# Tuning an antibody Fv against a PadR family regulator

The starting design was an antibody Fv, a heavy-chain and a light-chain variable domain, set against a mostly helical surface of a PadR family transcriptional regulator from Erysipelotrichaceae. All structures and binding effects here were predicted, not measured, and may be mistaken.

Target sequence: MAITVSGSLMDLCVLSLAAREDLYGYKLTQQMKELFDISESSLYPVLRRLTKAGLLKTYDLPHDGRMRRYYALTDSGFDALSEYREEWESFAKKINYLVEMDVERVQRRLGQ

Starting design: VH: QVQLVQSGAEVKKPGASVKVSCKASGYNIYYHRMNWVRQAPGQGLEWMGLILPLFGSTNYAQKLQGRVTMTTDTSTSTAYMELRSLRSDDTAVYYCARMRRESPDDYWGQGTLVTVSS VL: DIQMTQSPSSLSASVGDRVTITCKASQNIITNLGWYQQKPGKAPKRLIYSADRLDSGVPSRFSGSGSGTEFTLTISNLQPEDFATYYCQQYFSSPYTFGQGTKLEIK

Predicted structure:
Amino acid sequence: MAITVSGSLMDLCVLSLAAREDLYGYKLTQQMKELFDISESSLYPVLRRLTKAGLLKTYDLPHDGRMRRYYALTDSGFDALSEYREEWESFAKKINYLVEMDVERVQRRLGQ
Amino acid sequence: QVQLVQSGAEVKKPGASVKVSCKASGYNIYYHRMNWVRQAPGQGLEWMGLILPLFGSTNYAQKLQGRVTMTTDTSTSTAYMELRSLRSDDTAVYYCARMRRESPDDYWGQGTLVTVSS
Amino acid sequence: DIQMTQSPSSLSASVGDRVTITCKASQNIITNLGWYQQKPGKAPKRLIYSADRLDSGVPSRFSGSGSGTEFTLTISNLQPEDFATYYCQQYFSSPYTFGQGTKLEIK
């Protein structure tokens, strides 16, 4: 895929998933891989960074005799997500403006 | 309930500086843009700049670049706007405002009158 | 700087009327436009963001439209409390300039 998810956009995606429900790492990874061509090795550093920044918190629950680590969005995480959404919507509006430019009008001008 | 409460009116002489404070309650100022807008007597609104602490960024109107500094103190939930080298045409009511671009809700302080006279 | 030109500079209307205020941008600002209401001695209050989206608690008689360079604020079924000065603001590029304002007087 020529257009990929990284950096701040990855932060937005991870925070958005955690805002819907608390997710353990494997589930979060699978949901991301359903949408994007990413690796587990690219995702766990994001989870670690967002947890260290206080935007995510973790807790462990038993499941089938094993502990699962859940990632939950903190109050600070919800605040940060709100700003990430603003940045994305502003960015997306500008991209959509460029890609939806009137191609016929541009060609007419160049062929005068 | 978001509330922005600004410092009181000030009278200054040309060449002095002023620092207006804006205390926020009901939300964490670290994660949201704080804008500063001024309005000279009988005139329209003039955007001065903004600060977004989350990304460590400021954006100032070019005409004020070099004379204005916007800061925050997250521990006291207070934003500050300092305007230096004051002139008589800096006389205005100064507002702090939490303005969002693609989401509902804006909140404004009550305004701070700064009078610059010789 | 992007100049925002409002028209008219003032207008009078009766309760129940439908009024339209226009705002022209000196360049394409897509839909990065807000509409503000200001009453004497008070801070401005945003009514509309993103050209056509109502802010929380704003009555549905207010509506916005437009994209690119031309925008309108429409107030249907004008009420006495709508007496105010109205400003548009672009937030496409810094500085995020306001229009000069439109004073709405109720007959």

Residues are numbered sequentially along each chain, not by an antibody scheme. The heavy chain covered an acidic stretch of the target, where heavy-chain Arg33, Arg100 and Arg101 formed salt bridges among target Glu83, Glu86 and Glu87. The light chain lay further along, over target Lys93, Lys94 and Tyr97. Each trial mutated the best design so far, called the incumbent.

## Trial 1: light-chain Ile30Val

Light-chain Ile30, in CDR-L1, rested against target Lys94 and Tyr97. As a variant of the incumbent, Ile30Val was predicted to be a weaker binder and was dropped.

The variant could not be placed reliably on the target. Valine is one carbon smaller, so it may have fallen short of the tyrosine ring and the lysine's hydrocarbon stem.

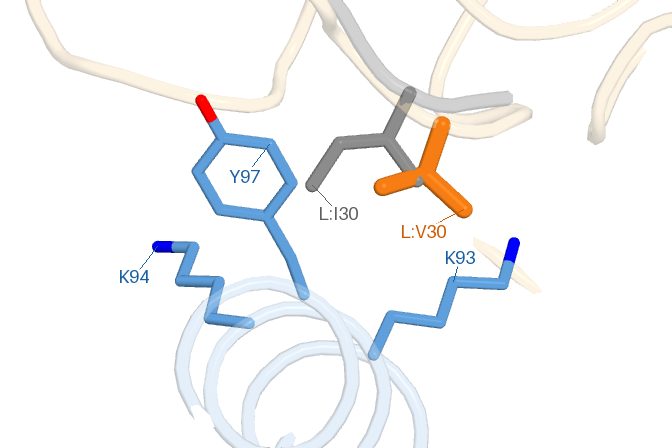
Light-chain Ile30Val with target Lys93, Lys94 and Tyr97; close-ups show the old side chain in gray, the new one in orange and target residues in blue. The close-ups each come from a single predicted structure, whose polar contacts are dashed; a bond that most other predictions lack is treated as absent in the text.

## Trial 2: heavy-chain Phe55Leu and light-chain Ser50Trp

Heavy-chain Phe55, in CDR-H2, lay against target Tyr84 and Glu87, while light-chain Ser50, in CDR-L2, only grazed target Lys93. The predictions suggested that Phe55Leu with Ser50Trp may render the binder less potent, so the incumbent stayed.

No trustworthy binding arrangement emerged. Leucine gives up a flat aromatic face and tryptophan needs far more room than serine, so either could have been responsible.

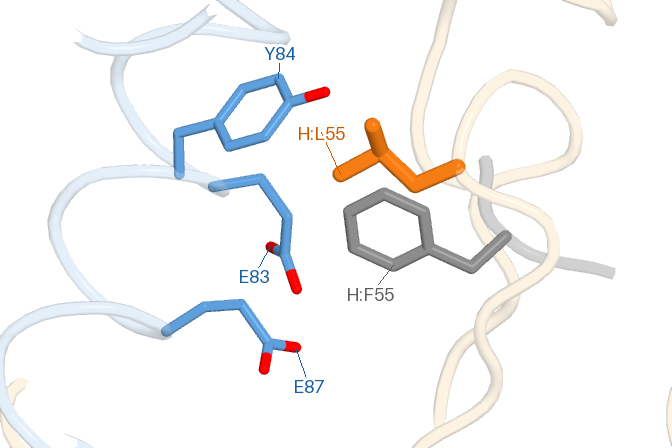
Heavy-chain Phe55Leu with target Glu83, Tyr84 and Glu87.

## Trial 3: heavy-chain Leu54His and light-chain Ile30Val

Heavy-chain Leu54, in CDR-H2, leaned on target Glu83, and light-chain Ile30 on target Lys94 and Tyr97. The form carrying Leu54His and Ile30Val performed worse than the incumbent in the modelling and was set aside.

Its position on the target was again uncertain. Because Ile30Val had been unfavorable alone, little could be inferred about the more polar histidine, except that it did not rescue the design.

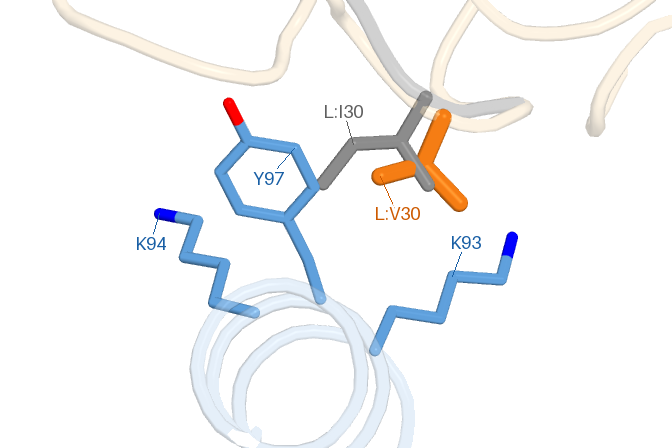
Light-chain Ile30Val with target Lys93, Lys94 and Tyr97.

## Trial 4: heavy-chain Glu102Trp

Heavy-chain Glu102, in CDR-H3, made a backbone hydrogen bond to target Glu86 and touched target Glu89 and Lys93. It formed a salt bridge with the lysine but sat near the like charge of Glu89. Glu102Trp was computed to leave binding about as it was, and the incumbent was retained.

Trp102 instead lay against target Ser82 and hydrogen-bonded to it, while heavy-chain Arg33, Leu52 and Leu54 lost interactions with target Glu83. The bulky ring apparently shifted the binder, exchanging contacts without a net gain.

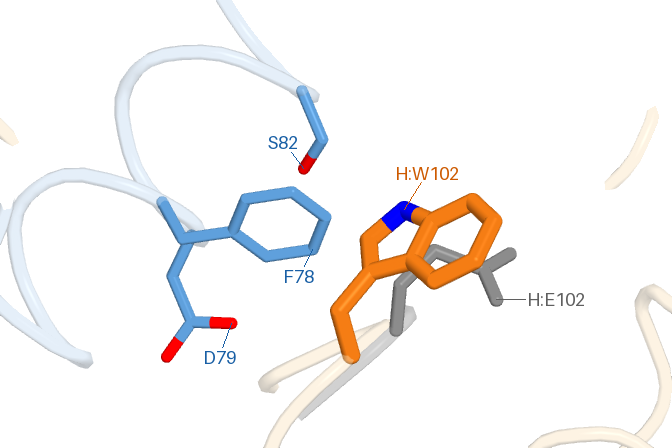
Heavy-chain Glu102Trp with target Phe78, Asp79 and Ser82, the old binder laid onto the new pose.

## Trial 5: heavy-chain Glu102Tyr

Heavy-chain Glu102 still lay between an attractive target Lys93 and a repulsive target Glu89. When Glu102Tyr was introduced, predicted binding improved, and this variant became the incumbent.

Tyr102 kept the backbone hydrogen bond to target Glu86 and settled across Glu86, Glu89, Ser90 and Lys93. Heavy-chain Arg101 gained a salt bridge to target Glu83, although heavy-chain Arg100 lost its bridge to Glu86 and light-chain Asn32 its hydrogen bond to Lys93. Relieving repulsion probably helped, but tryptophan had removed the charge too, so tyrosine's fit along the helix likely mattered as well.

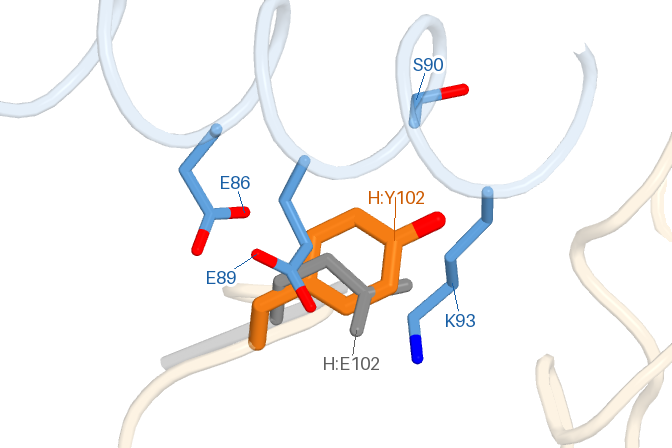
Heavy-chain Glu102Tyr with target Glu86, Glu89, Ser90 and Lys93.

## Trial 6: heavy-chain Tyr31Asp and Leu54Ile

Heavy-chain Tyr31, in CDR-H1, covered target Leu55, Ser76, Asp79 and Ala80, and heavy-chain Leu54 now touched target Ala80 and Glu83. With Tyr31Asp and Leu54Ile engineered in, the target was expected to find the binder a much looser partner, and neither was kept.

The modelling gave no dependable placement. Aspartate removed a broad ring and put negative charge near target Asp79, a plausible cause, but isoleucine's different branching may also have contributed.

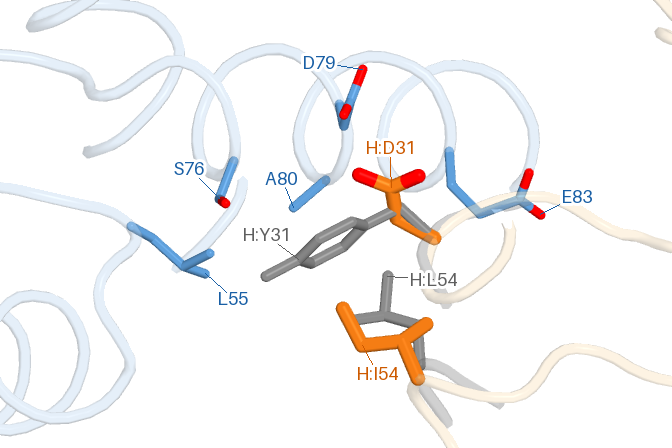
Heavy-chain Tyr31Asp and Leu54Ile with target Leu55, Ser76, Asp79, Ala80 and Glu83, the variant laid onto the earlier design's pose.

## Trial 7: light-chain Asn32Gln and Phe92Glu

Light-chain Asn32, in CDR-L1, brushed target Lys93. Light-chain Phe92, in CDR-L3, rested on target Lys94 and made a backbone hydrogen bond to it. The variant with Asn32Gln and Phe92Glu was a weaker binder by prediction and was discarded.

Gln32 only skimmed target Ser90 and Lys93, and Glu92 made scant contact with Lys94, forming no salt bridge. Light-chain Asn28 gained a hydrogen bond to target Tyr97, but heavy-chain Ser103 lost one to Glu86 and light-chain Ile30 lost contact with Lys93. An opposite charge may have been a poor substitute for a ring along the lysine, though the two mutations were not separated.

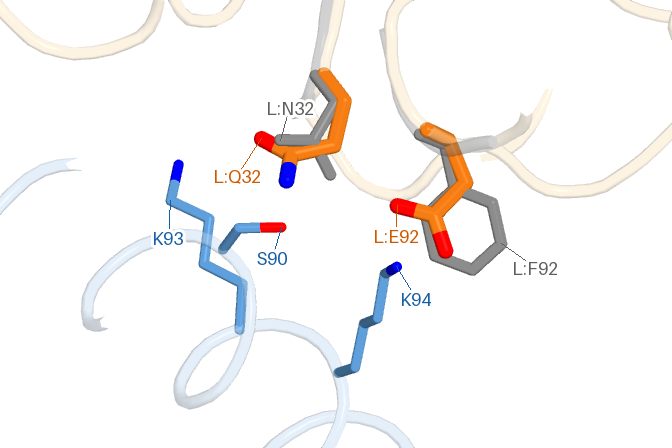
Light-chain Phe92Glu and Asn32Gln with target Ser90, Lys93 and Lys94.

## Trial 8: heavy-chain Arg33Asn

Heavy-chain Arg33, in CDR-H1, lay against target Glu83 and formed a salt bridge with target Glu87. The computation indicated that Arg33Asn may make the binder far less potent, so arginine stayed.

No convincing complex was obtained. Short, neutral asparagine probably offered neither the reach nor the charge to engage these glutamates.

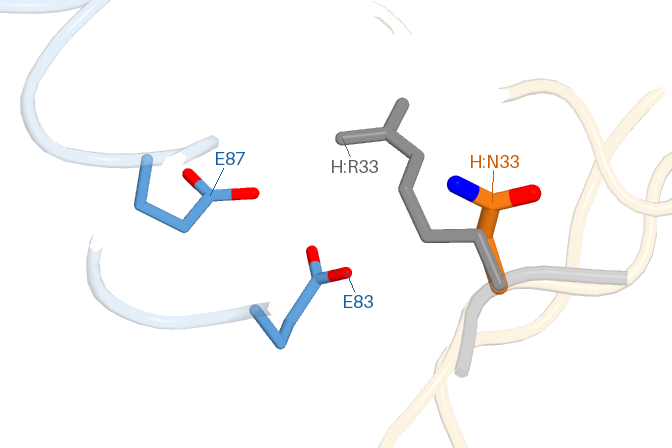
Heavy-chain Arg33Asn with target Glu83 and Glu87, the variant laid onto the earlier design's pose.

## Trial 9: light-chain Phe92Trp

Light-chain Phe92 engaged target Lys94 through its ring and backbone. Against the target, the Phe92Trp form was predicted to perform better than the incumbent, and it took over.

Trp92 preserved the backbone hydrogen bond and spread across target Lys93, Lys94 and Tyr97. Light-chain Asn32 regained its hydrogen bond to Lys93 and heavy-chain Leu54 reached target Tyr84, while heavy-chain Arg101 lost its bridge to Glu83 and light-chain Ile30 its contact with Lys93. Lysine stems and a tyrosine ring provide a largely nonpolar surface, which the larger ring probably covered more fully.

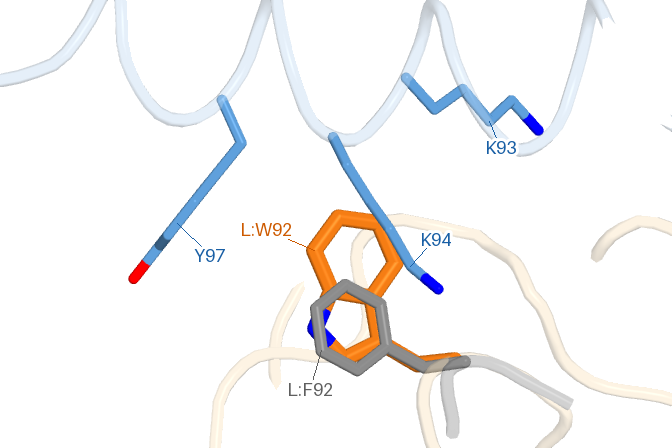
Light-chain Phe92Trp with target Lys93, Lys94 and Tyr97.

## Trial 10: heavy-chain Phe55Tyr

Heavy-chain Phe55 now sat against target Glu83, Tyr84 and Glu87. The modelled effect of Phe55Tyr was to weaken binding, and it was not carried forward.

Tyr55 still touched Tyr84 and Glu87 but no longer Glu83. Heavy-chain Leu54 lost target Ala80, although heavy-chain Arg101 recovered its bridge to Glu83. The added hydroxyl found no hydrogen bond on the target and may have nudged the loop out of place.

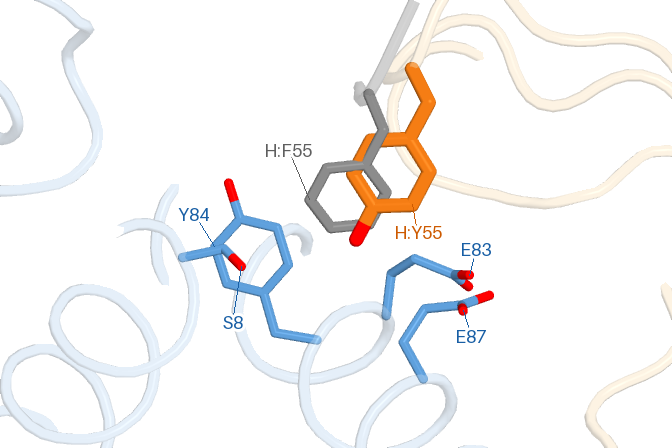
Heavy-chain Phe55Tyr with target Ser8, Glu83, Tyr84 and Glu87.

## Trial 11: heavy-chain Leu52Arg and Arg101His

Heavy-chain Leu52, in CDR-H2, touched target Glu83 and Glu87. Heavy-chain Arg101, in CDR-H3, hydrogen-bonded to target Glu86 and formed salt bridges with Glu86 and Glu87. When Leu52Arg and Arg101His were introduced together, computed binding improved, and both entered the incumbent.

Arg52 lay along Glu87 and formed a salt bridge with it, while His101 kept only a backbone hydrogen bond to Glu86. Heavy-chain Arg33 added packing and a backbone hydrogen bond with Glu83. Light-chain Asn28 loosened from target Tyr97, and light-chain Asn32 lost its hydrogen bond to Lys93. Positive charge had effectively moved between loops, perhaps to a better approach to Glu87, but neither mutation could be credited alone.

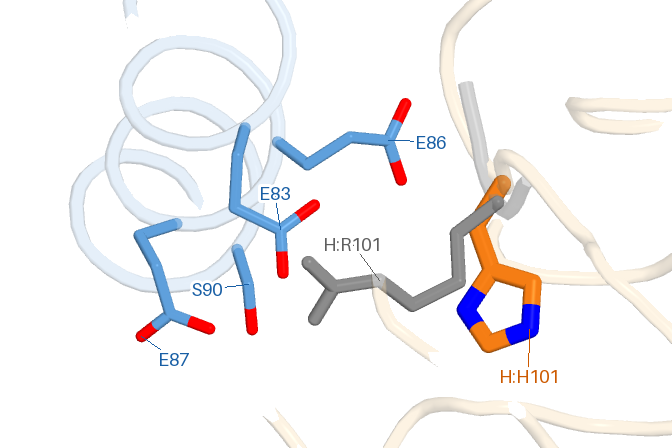
Heavy-chain Arg101His with target Glu83, Glu86, Glu87 and Ser90.

## Trial 12: heavy-chain Arg33Tyr

Heavy-chain Arg33 now formed salt bridges with target Glu83 and Glu87, besides its packing and backbone hydrogen bond with Glu83. With Arg33Tyr built in, the binder was predicted to be a looser partner for the target, so the incumbent stood.

Tyr33 kept the backbone bond, lay against Glu83 and Glu86, and hydrogen-bonded to Glu86. Light-chain Asn32 regained its bond to target Lys93, while heavy-chain His32 lost packing against target Asp79. The salt bridges were gone, and since asparagine had also fared poorly, positive charge was probably what this position needed.

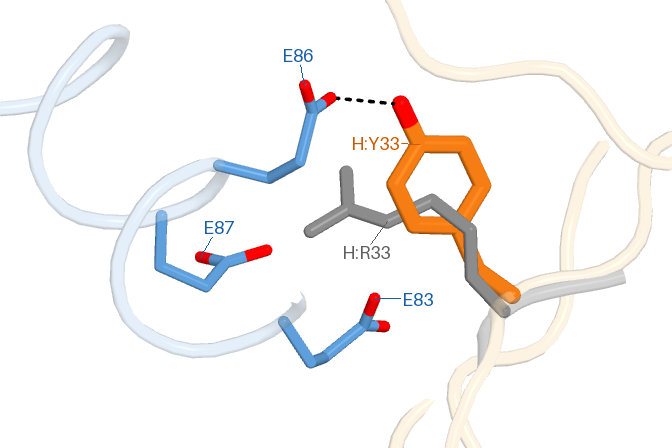
Heavy-chain Arg33Tyr with target Glu83, Glu86 and Glu87.

## Trial 13: light-chain Asn28Pro

Light-chain Asn28, in CDR-L1, by now made only glancing contact with target Tyr97. The Asn28Pro variant was modelled as an about equally effective binder and was not adopted.

Pro28 had no persistent contact with the target. This peripheral position seemingly had little to lose, and the loop appeared to tolerate proline's constrained backbone.

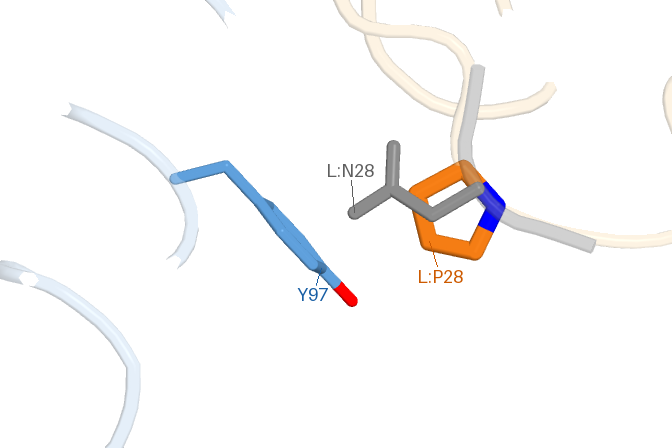
Light-chain Asn28Pro with target Tyr97.

## Trial 14: light-chain Asn28Pro and Asn32Asp

Light-chain Asn28 and Asn32 lightly touched target Tyr97 and Lys93, respectively. By prediction, Asn28Pro with Asn32Asp may leave the binder about equally potent, and the incumbent remained.

Pro28 again stayed clear of the target, while Asp32 formed a salt bridge with Lys93. From this pair alone, two neutral mutations could not be told from a gain cancelling a loss.

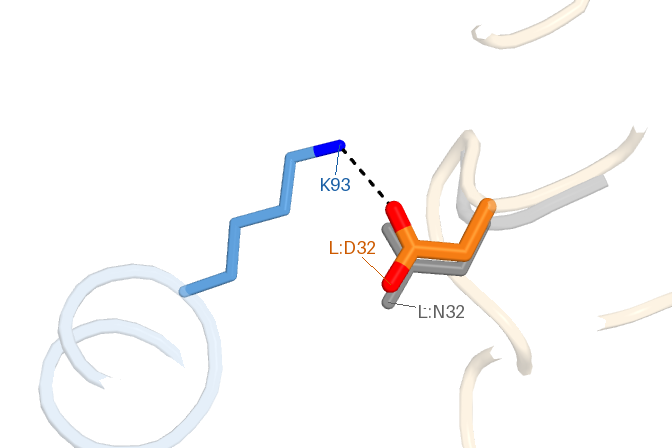
Light-chain Asn32Asp with target Lys93.

## Trial 15: light-chain Asn32Asp

Light-chain Asn32, in marginal contact with target Lys93, was mutated alone. The Asn32Asp form performed on a par with the incumbent in the predictions and was not kept.

The salt bridge to Lys93 formed again, so proline had apparently hidden no benefit. The contacts did not explain the lack of gain, though surface ion pairs often barely repay the cost of displacing water.

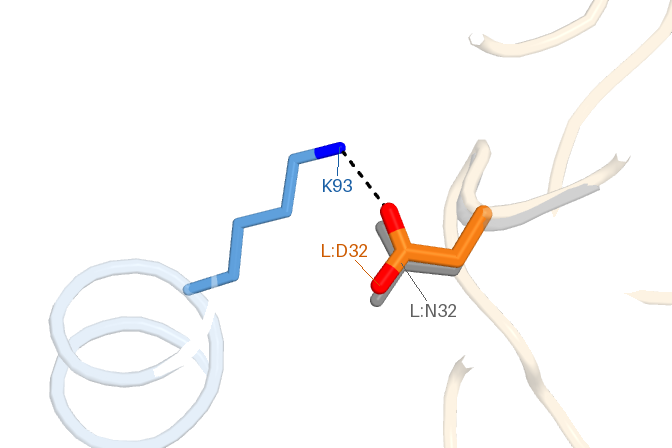
Light-chain Asn32Asp with target Lys93.

## The best design overall

The best design came from trial 11 and carried heavy-chain Leu52Arg, Arg101His and Glu102Tyr with light-chain Phe92Trp. It was predicted to bind far better than the start, with moderate confidence in the modelled interface.

Final design: VH: QVQLVQSGAEVKKPGASVKVSCKASGYNIYYHRMNWVRQAPGQGLEWMGLIRPLFGSTNYAQKLQGRVTMTTDTSTSTAYMELRSLRSDDTAVYYCARMRHYSPDDYWGQGTLVTVSS VL: DIQMTQSPSSLSASVGDRVTITCKASQNIITNLGWYQQKPGKAPKRLIYSADRLDSGVPSRFSGSGSGTEFTLTISNLQPEDFATYYCQQYWSSPYTFGQGTKLEIK

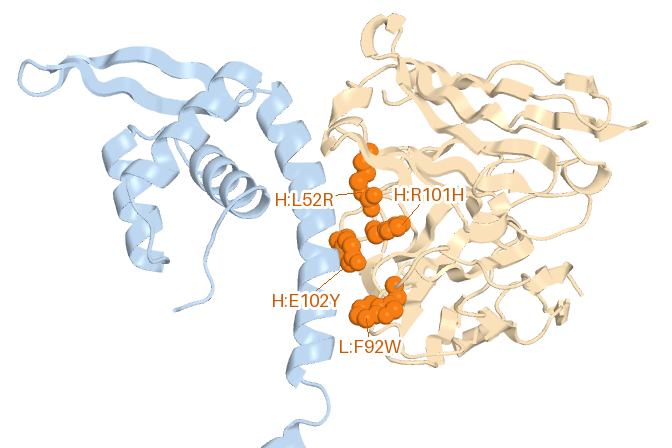
The whole final complex, with the target in pale blue, the binder in pale orange and side chains that differ from the start as orange spheres.

## What this target wants from a binder

The predictions favored long, positively charged side chains facing target Glu83 and Glu87, most clearly heavy-chain Arg33. Heavy-chain Arg52 was favored in combination with His101, beside backbone hydrogen bonds from CDR-H3 to target Glu86.

Around this charged center, they favored well-fitted rings: heavy-chain Tyr102 along target Glu86 to Lys93, light-chain Trp92 across target Lys93, Lys94 and Tyr97, and heavy-chain Phe55 against target Tyr84. Heavy-chain Tyr31 and Leu54 also carried the modelled interface near target Ala80, though neither was tested alone.

The predictions argued against neutralizing heavy-chain Arg33, adding a hydroxyl to heavy-chain Phe55 or trimming light-chain Ile30, and, less certainly, against replacing interface rings with acids. Proline at light-chain 28 and aspartate at light-chain 32 made little computed difference, even when the latter added a salt bridge.